Q: How does a nanobody grip a site where exposed backbone, amides and acidic side chains lie beside a few hydrocarbon groups?

A: It has to replace the hydrogen bonds those polar groups make with water while fitting against the nonpolar ones. Here the site spans strands, loops and a helical stretch of a thiamin biosynthesis protein from Campylobacter. All structures and outcomes are computed, with none measured in an assay.

Q: The target sequence is: MQIWLNSNLINIADDSNLAQLIESQNYDSNRVAAEVDMQIVPRTIWSEFKLKDQMKIEIVEFVGGG

The starting nanobody is: QVQLVETGGGLVQAGGSLRLSCAASGRTISTYNMAWFRQAPGTEREFVALIEVRGRTNYADSVKGRFVISRDNDKNMAYLQMNSLKSEDTAIYYCGANRSPPGRILNNPEAYDYWGQGTQVTVSS

Folding the sequences together gives this model.
């Protein structure tokens, strides 16, 4: 299926969920927030959140102060 | 188990065209996603184009509008038509195949379980 990830069109395997997408991008999952179609998706449901074709997904990594 | 063999590479002048072929054996590719990646010396494999089982395609921005991926399930072949070639397209081109378990990003080389040996494309100016 095709999805938009941070404004880039990418292809992910069918039946994938949001947790799998986040893991595939090598983020520290404790340091990111996820938005699907302009709605925040809480971390507690990422593994149950099934992706659908043409979803717009924004993953924002928190940058700690240095 | 799928075995893949790429052909059609060679030396071509900038602005020219080549058609790469990926011949599969062992299993039909009808249930496999197929992709082309390329690698220049000292770099990692770079995504070029993919075609899903059901025919949906995607391309790297650097080749969009110039390259066309296709498949022929009856002949067990995938193809990459390369037009308007540039010196930056010089690389070894690899054909990859996978059956899509969940969680795999098809634009990434790690998604592909089977690879051919590669075919060299060299674009002279």
């Amino acid at each position: 299926m095709q999805i938009w990830l941070n404004s880039n069109l990418i292809n992910i395997a069918d039946d994938s969920n949001l947790a799998q997408l986040i893991e595939s991008q090598n983020y520290d999952s404790n340091r990111v927030a996820a938005e699907v179609d302009m709605q925040i998706v809480p971390r507690t449901i990422w593994s149950e959140f099934k992706l659908k074709d043409q979803m717009k997904i924004e993953i924002v990594e928190f940058v700690g102060g240095g | 188990q799928v075995q893949l063999v790429e052909t059609g590479g060679g030396l071509v002048q900038a602005g020219g065209s080549l058609r790469l072929s990926c011949a599969a054996s062992g299993r039909t590719i009808s249930t496999y996603n197929m992709a082309w990646f390329r690698q220049a010396p000292g770099t990692e494999r770079e995504f070029v184009a993919l075609i899903e089982v059901r025919g949906r395609t995607n391309y790297a921005d650097s080749v969009k509008g110039r390259f066309v991926i296709s498949r022929d399930n009856d002949k067990n072949m995938a193809y990459l038509q390369m037009n308007s070639l540039k010196s930056e397209d010089t690389a070894i081109y690899y054909c990859g195949a996978n059956r899509s378990p969940p969680g795999r990003i098809l634009n990434n080389p790690e998604a592909y379980d089977y690879w051919g040996q590669g075919t060299q494309v060299t674009v002279s100016s």

Numbering runs sequentially along each chain, without an antibody scheme. Each round mutates the parent sequence, meaning the best binder so far. How does R104L, in CDR3, change binding?

A: It sharply erodes predicted binding. R104 makes a backbone-to-backbone hydrogen bond with target A13, and the leucine variant cannot be placed reliably. Leucine has the same backbone groups, so that contact alone doesn't explain the loss.

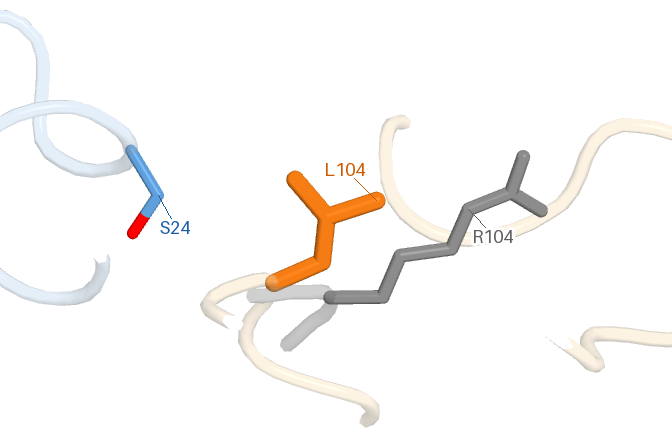
R104L is shown with target S24, with the old side chain gray, the new one orange and the target blue. These views use one predicted model apiece and draw its polar contacts as dashes; the description keeps to bonds found in a majority of the models.

Q: What do N58Y in CDR2 and P101V in CDR3 do to affinity?

A: They raise predicted affinity, and both enter the parent sequence. N58 hydrogen-bonds to target N11 and the L9 backbone, whereas Y58 rests against target Q2 and N11. Position 101 only grazes target A13 either way. Among other shifts, binder N107 gains a hydrogen bond to target N11 while binder E52 loses one. Aromatic packing may help, but neither mutation is tested alone.

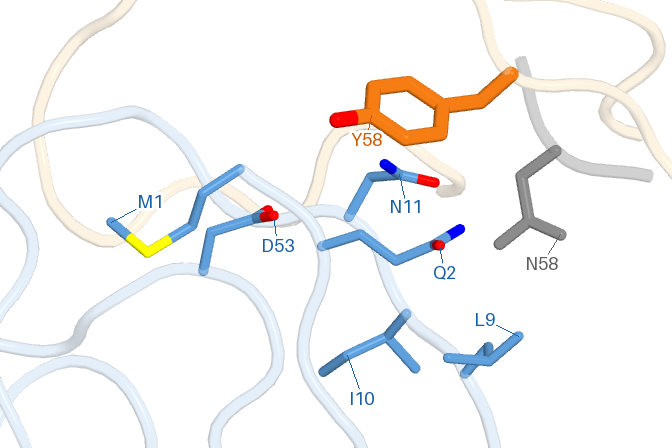
N58Y is shown with target Q2, L9, N11 and D53.

Q: What's the binding outcome of S100W, in CDR3?

A: A large predicted reduction. Serine skims target A13 and D14, while tryptophan hydrogen-bonds to the D14 backbone and lies against D14 and D15. The added contacts don't explain the drop, though the bulky ring may suit this acidic loop poorly.

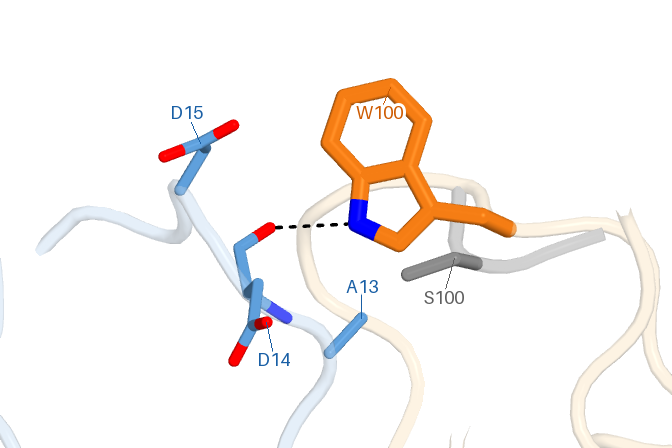
S100W is shown with target A13, D14 and D15.

Q: Do I105Q and L106Y, in CDR3, help or harm?

A: They harm predicted binding badly. I105 nestles against target I12 and S24, while L106 pairs backbones with target N11 and touches N11, I12 and A13. The variant has no dependable placement. Disrupted aliphatic packing is plausible, but either mutation could be responsible.

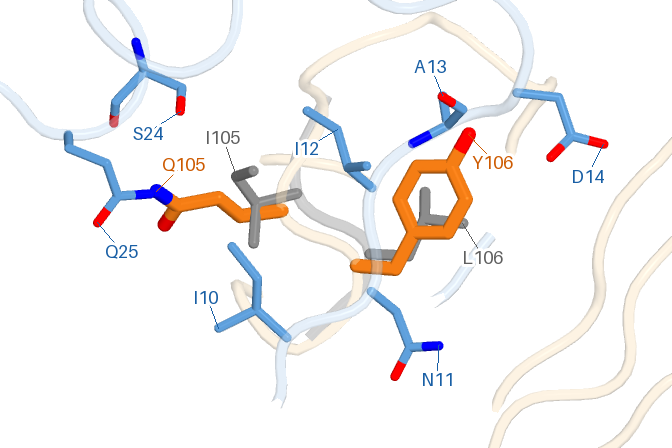
I105Q and L106Y are overlaid on the parent's pose, with target N11, I12, A13 and S24.

Q: Up, down or flat: where does P102L, in CDR3, take binding?

A: Far down, in the prediction. Proline sits against target D15, and with leucine no convincing complex emerges. Proline's ring may help hold the loop in shape.

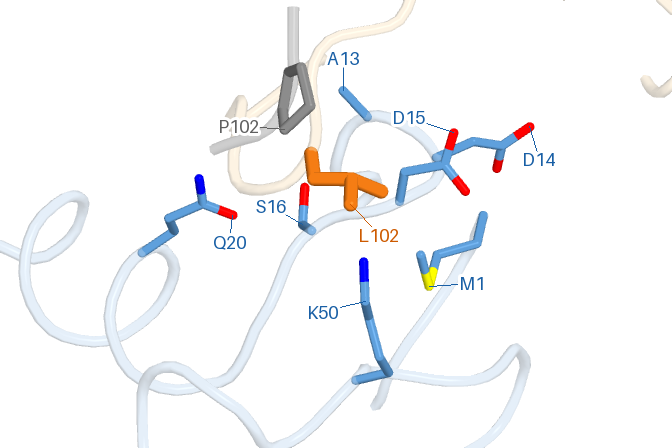
P102L is overlaid on the parent's pose, with target D14, D15 and S16.

Q: Does L50S, in CDR2, favour or disfavour binding?

A: It strongly disfavours modelled binding. Leucine leans on target N11, while the serine variant's position is uncertain. A small polar group probably cannot supply that packing.

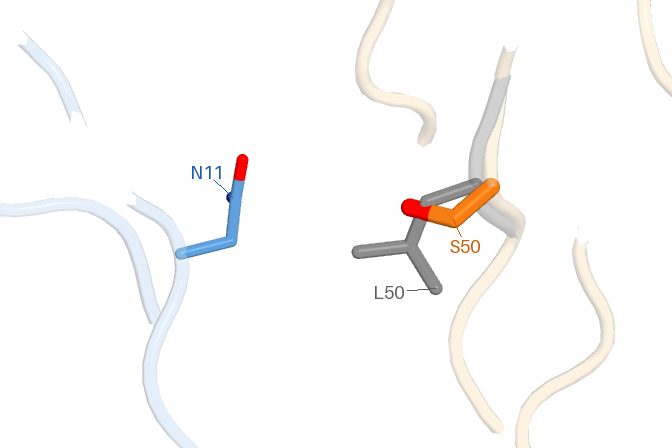
L50S is overlaid on the parent's pose, with target N11.

Q: How does P102R change binding?

A: It erodes predicted binding. Arginine keeps proline's contact with target D15 and reaches S16 and Q20. Despite other new contacts, binder R104 loses its backbone bond to target A13, and binder I105 leaves target I12 and S24 for I10. This again suggests that proline organizes the loop.

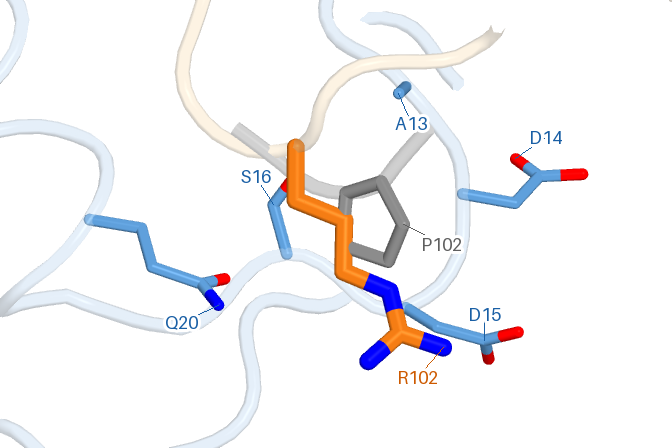
P102R is shown with target D15, S16 and Q20.

Q: What do Y58R and R104I do to affinity?

A: They lower expected affinity greatly. In the parent sequence, Y58 covers target Q2 and N11, and R104 bonds to the target A13 backbone. The variant yields no trustworthy arrangement, and the two effects can't be separated.

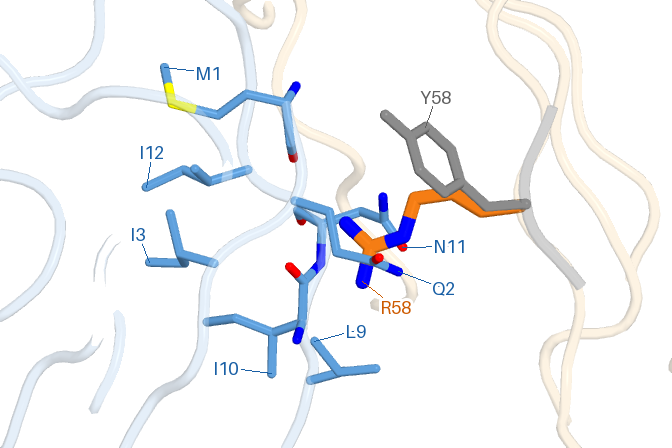
Y58R is overlaid on the parent's pose, with target Q2 and N11.

Q: What's the outcome of S100N?

A: A predicted improvement, and it joins the parent sequence. Where serine only brushes the target loop, asparagine touches D14 and hydrogen-bonds to its backbone. Tryptophan bonds there too, so the benefit may lie in doing so with a compact polar group.

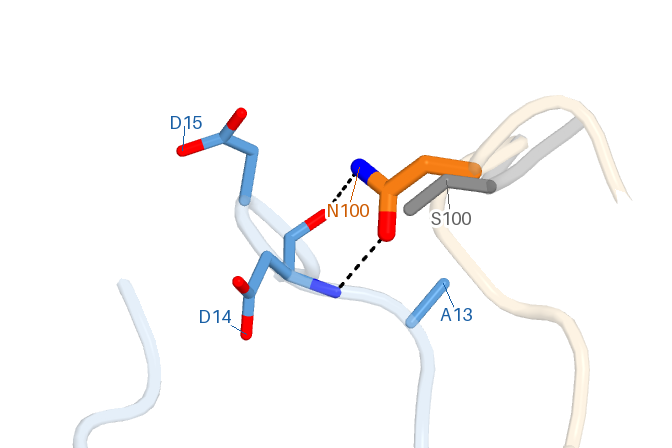
S100N is shown with target A13, D14 and D15.

Q: Does G103M, in CDR3, help or harm?

A: It harms computed binding severely. Glycine's backbone hydrogen-bonds to target S16, and the methionine variant finds no clear seat. This spot may need glycine's small size or unusual backbone freedom.

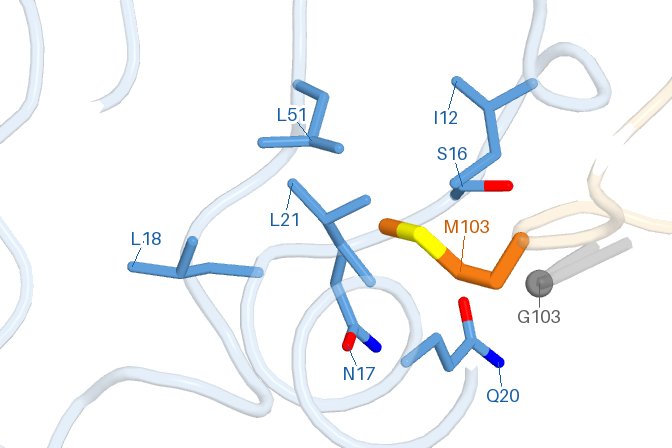
G103M is overlaid on the parent's pose, with target S16, Q20 and L21.

Q: Up, down or flat for Y58N with I105F?

A: Predicted binding goes far down. In the current parent sequence, Y58 contacts target Q2 and N11 and also hydrogen-bonds to D53, while I105 meets target I12 and S24. The variant can't be positioned with confidence. Removing one ring, adding the other, or both could be the cause.

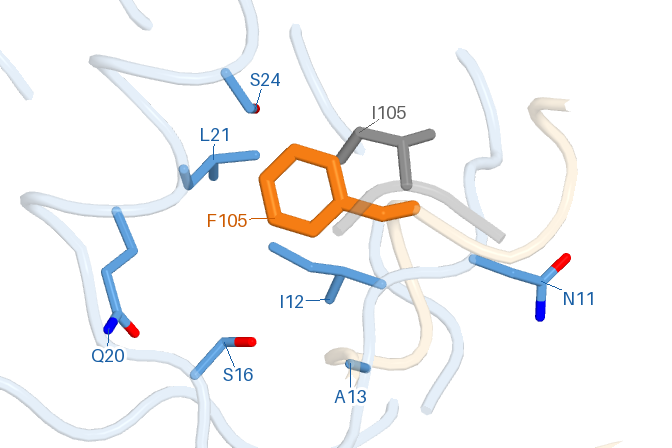
I105F is overlaid on the parent's pose, with target I12, L21 and S24.

Q: Does L106Q favour or disfavour binding?

A: It heavily disfavours predicted binding. Leucine lies across target N11, I12 and A13, pairing backbones with N11. With glutamine the binder sits differently, touching and pairing with target L9 instead. The nonpolar side chain may keep CDR3 aligned on the strand.

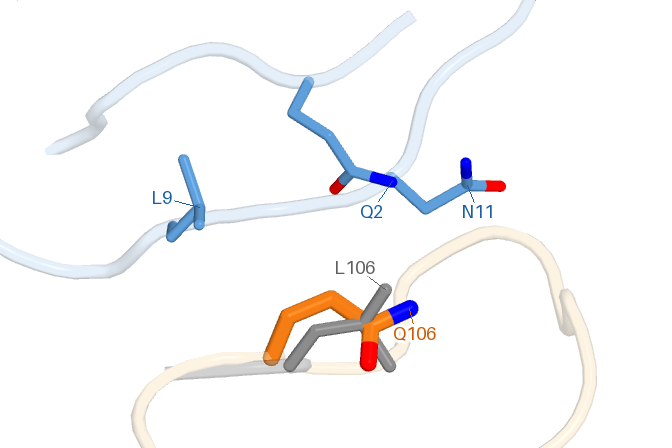
L106Q is shown with the old binder overlaid on the new pose, beside target Q2, L9 and N11.

Q: How do G103H and I105T change binding?

A: They erode it greatly, by prediction. G103 bonds to target S16, and I105 fits against target I12 and S24, but the variant has no credible docked structure. Crowding at 103 or poorer packing at 105 could each contribute.

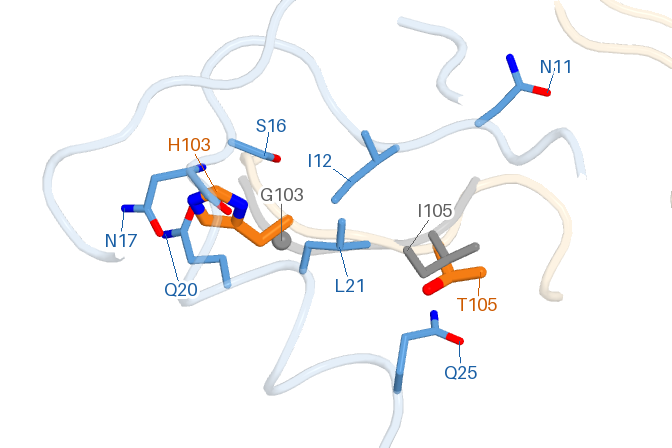
G103H and I105T are overlaid on the parent's pose, with target I12, S16 and Q20.

Q: What do L50A and Y58M do to affinity?

A: They lower modelled affinity steeply. Both original residues touch target N11, with Y58 also reaching Q2 and D53, and the variant's placement is unreliable. Thinner packing around N11 is a possible reason, though neither mutation is isolated.

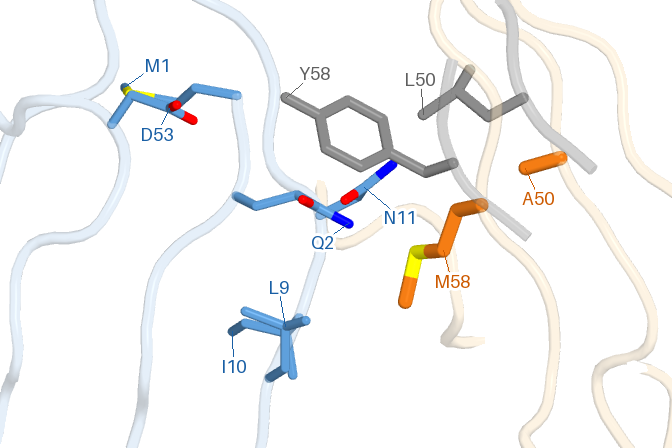
L50A and Y58M are shown with target Q2, N11 and D53.

Q: What's the outcome of Y58H?

A: A reduction in predicted binding. Histidine keeps the packing against target Q2 and N11, but hydrogen-bonds to N11 rather than D53. Tyrosine's longer reach or larger ring seems to matter.

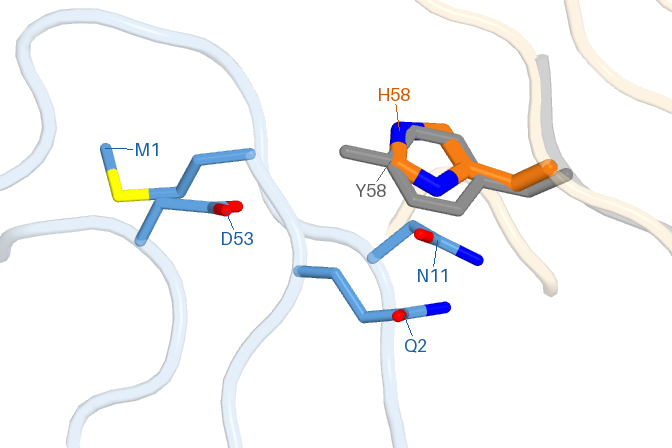
Y58H is shown with target Q2, N11 and D53.

Q: Does N100G help or harm?

A: It does great harm to expected binding. Glycine hardly reaches target A13 and D14, giving up asparagine's packing and hydrogen bond at D14. Binder Y58 also loses its bond to target D53. A more flexible loop may add to the cost.

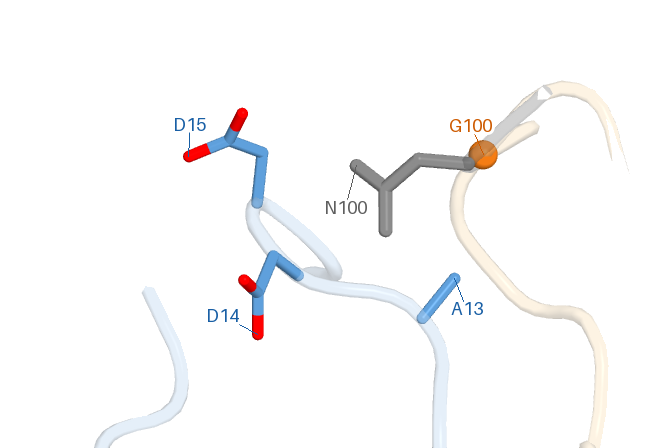
N100G is shown with target A13, D14 and D15.

Q: Up, down or flat for L50N with R56Q, both in CDR2?

A: Down, as computed. Position 50 trades packing against target N11 for a hydrogen bond, while binder N107 loses one to that residue. R56's salt bridge to target D53 disappears, and Q56 makes no lasting contact. Either mutation could account for the decline.

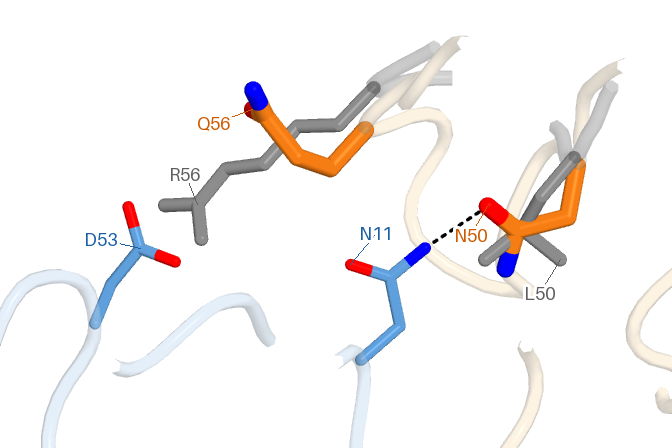
L50N and R56Q are shown with target N11 and D53.

Q: Which design comes out best overall?

A: The one carrying N58Y, S100N and P101V. Its predicted binding is far better than the starting design's, and its modelled interface is moderately confident.

Its sequence is: QVQLVETGGGLVQAGGSLRLSCAASGRTISTYNMAWFRQAPGTEREFVALIEVRGRTYYADSVKGRFVISRDNDKNMAYLQMNSLKSEDTAIYYCGANRNVPGRILNNPEAYDYWGQGTQVTVSS

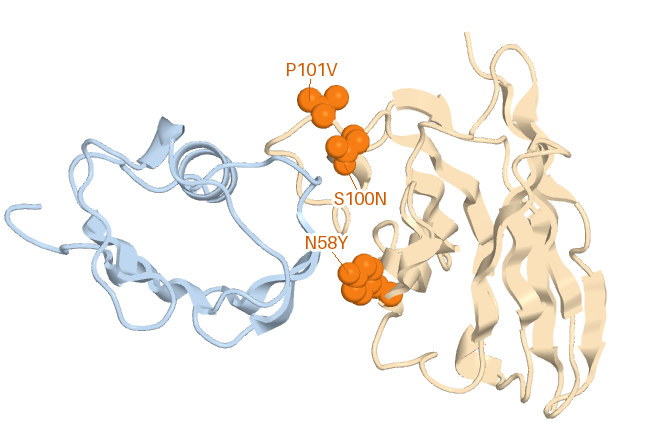
The whole final complex shows the target in pale blue and the binder in pale orange, with side chains changed from the start as orange spheres.

Q: What does this target want from a binder?

A: The predictions favour a CDR3 that hydrogen-bonds to the target backbone: N100 to target D14, R104 to target A13, and L106 and N107 to target N11. They prefer a compact amide at 100, proline at 102, glycine at 103 and leucine at 106. Arginine is favoured at 104 for reasons the contacts leave open. Isoleucine seems suited to 105, against target I12 and S24, although it is only changed alongside other positions.

In CDR2, they favour L50 against target N11 and a tyrosine at 58 spanning target Q2, N11 and D53. Binder R56's salt bridge looks worth keeping, though no round isolates it.

They disfavour great bulk or no side chain at 100, a large side chain at 103, and polar replacements for the packing leucines. Extra contacts alone are a poor guide, since S100W and P102R both add some and still weaken predicted binding.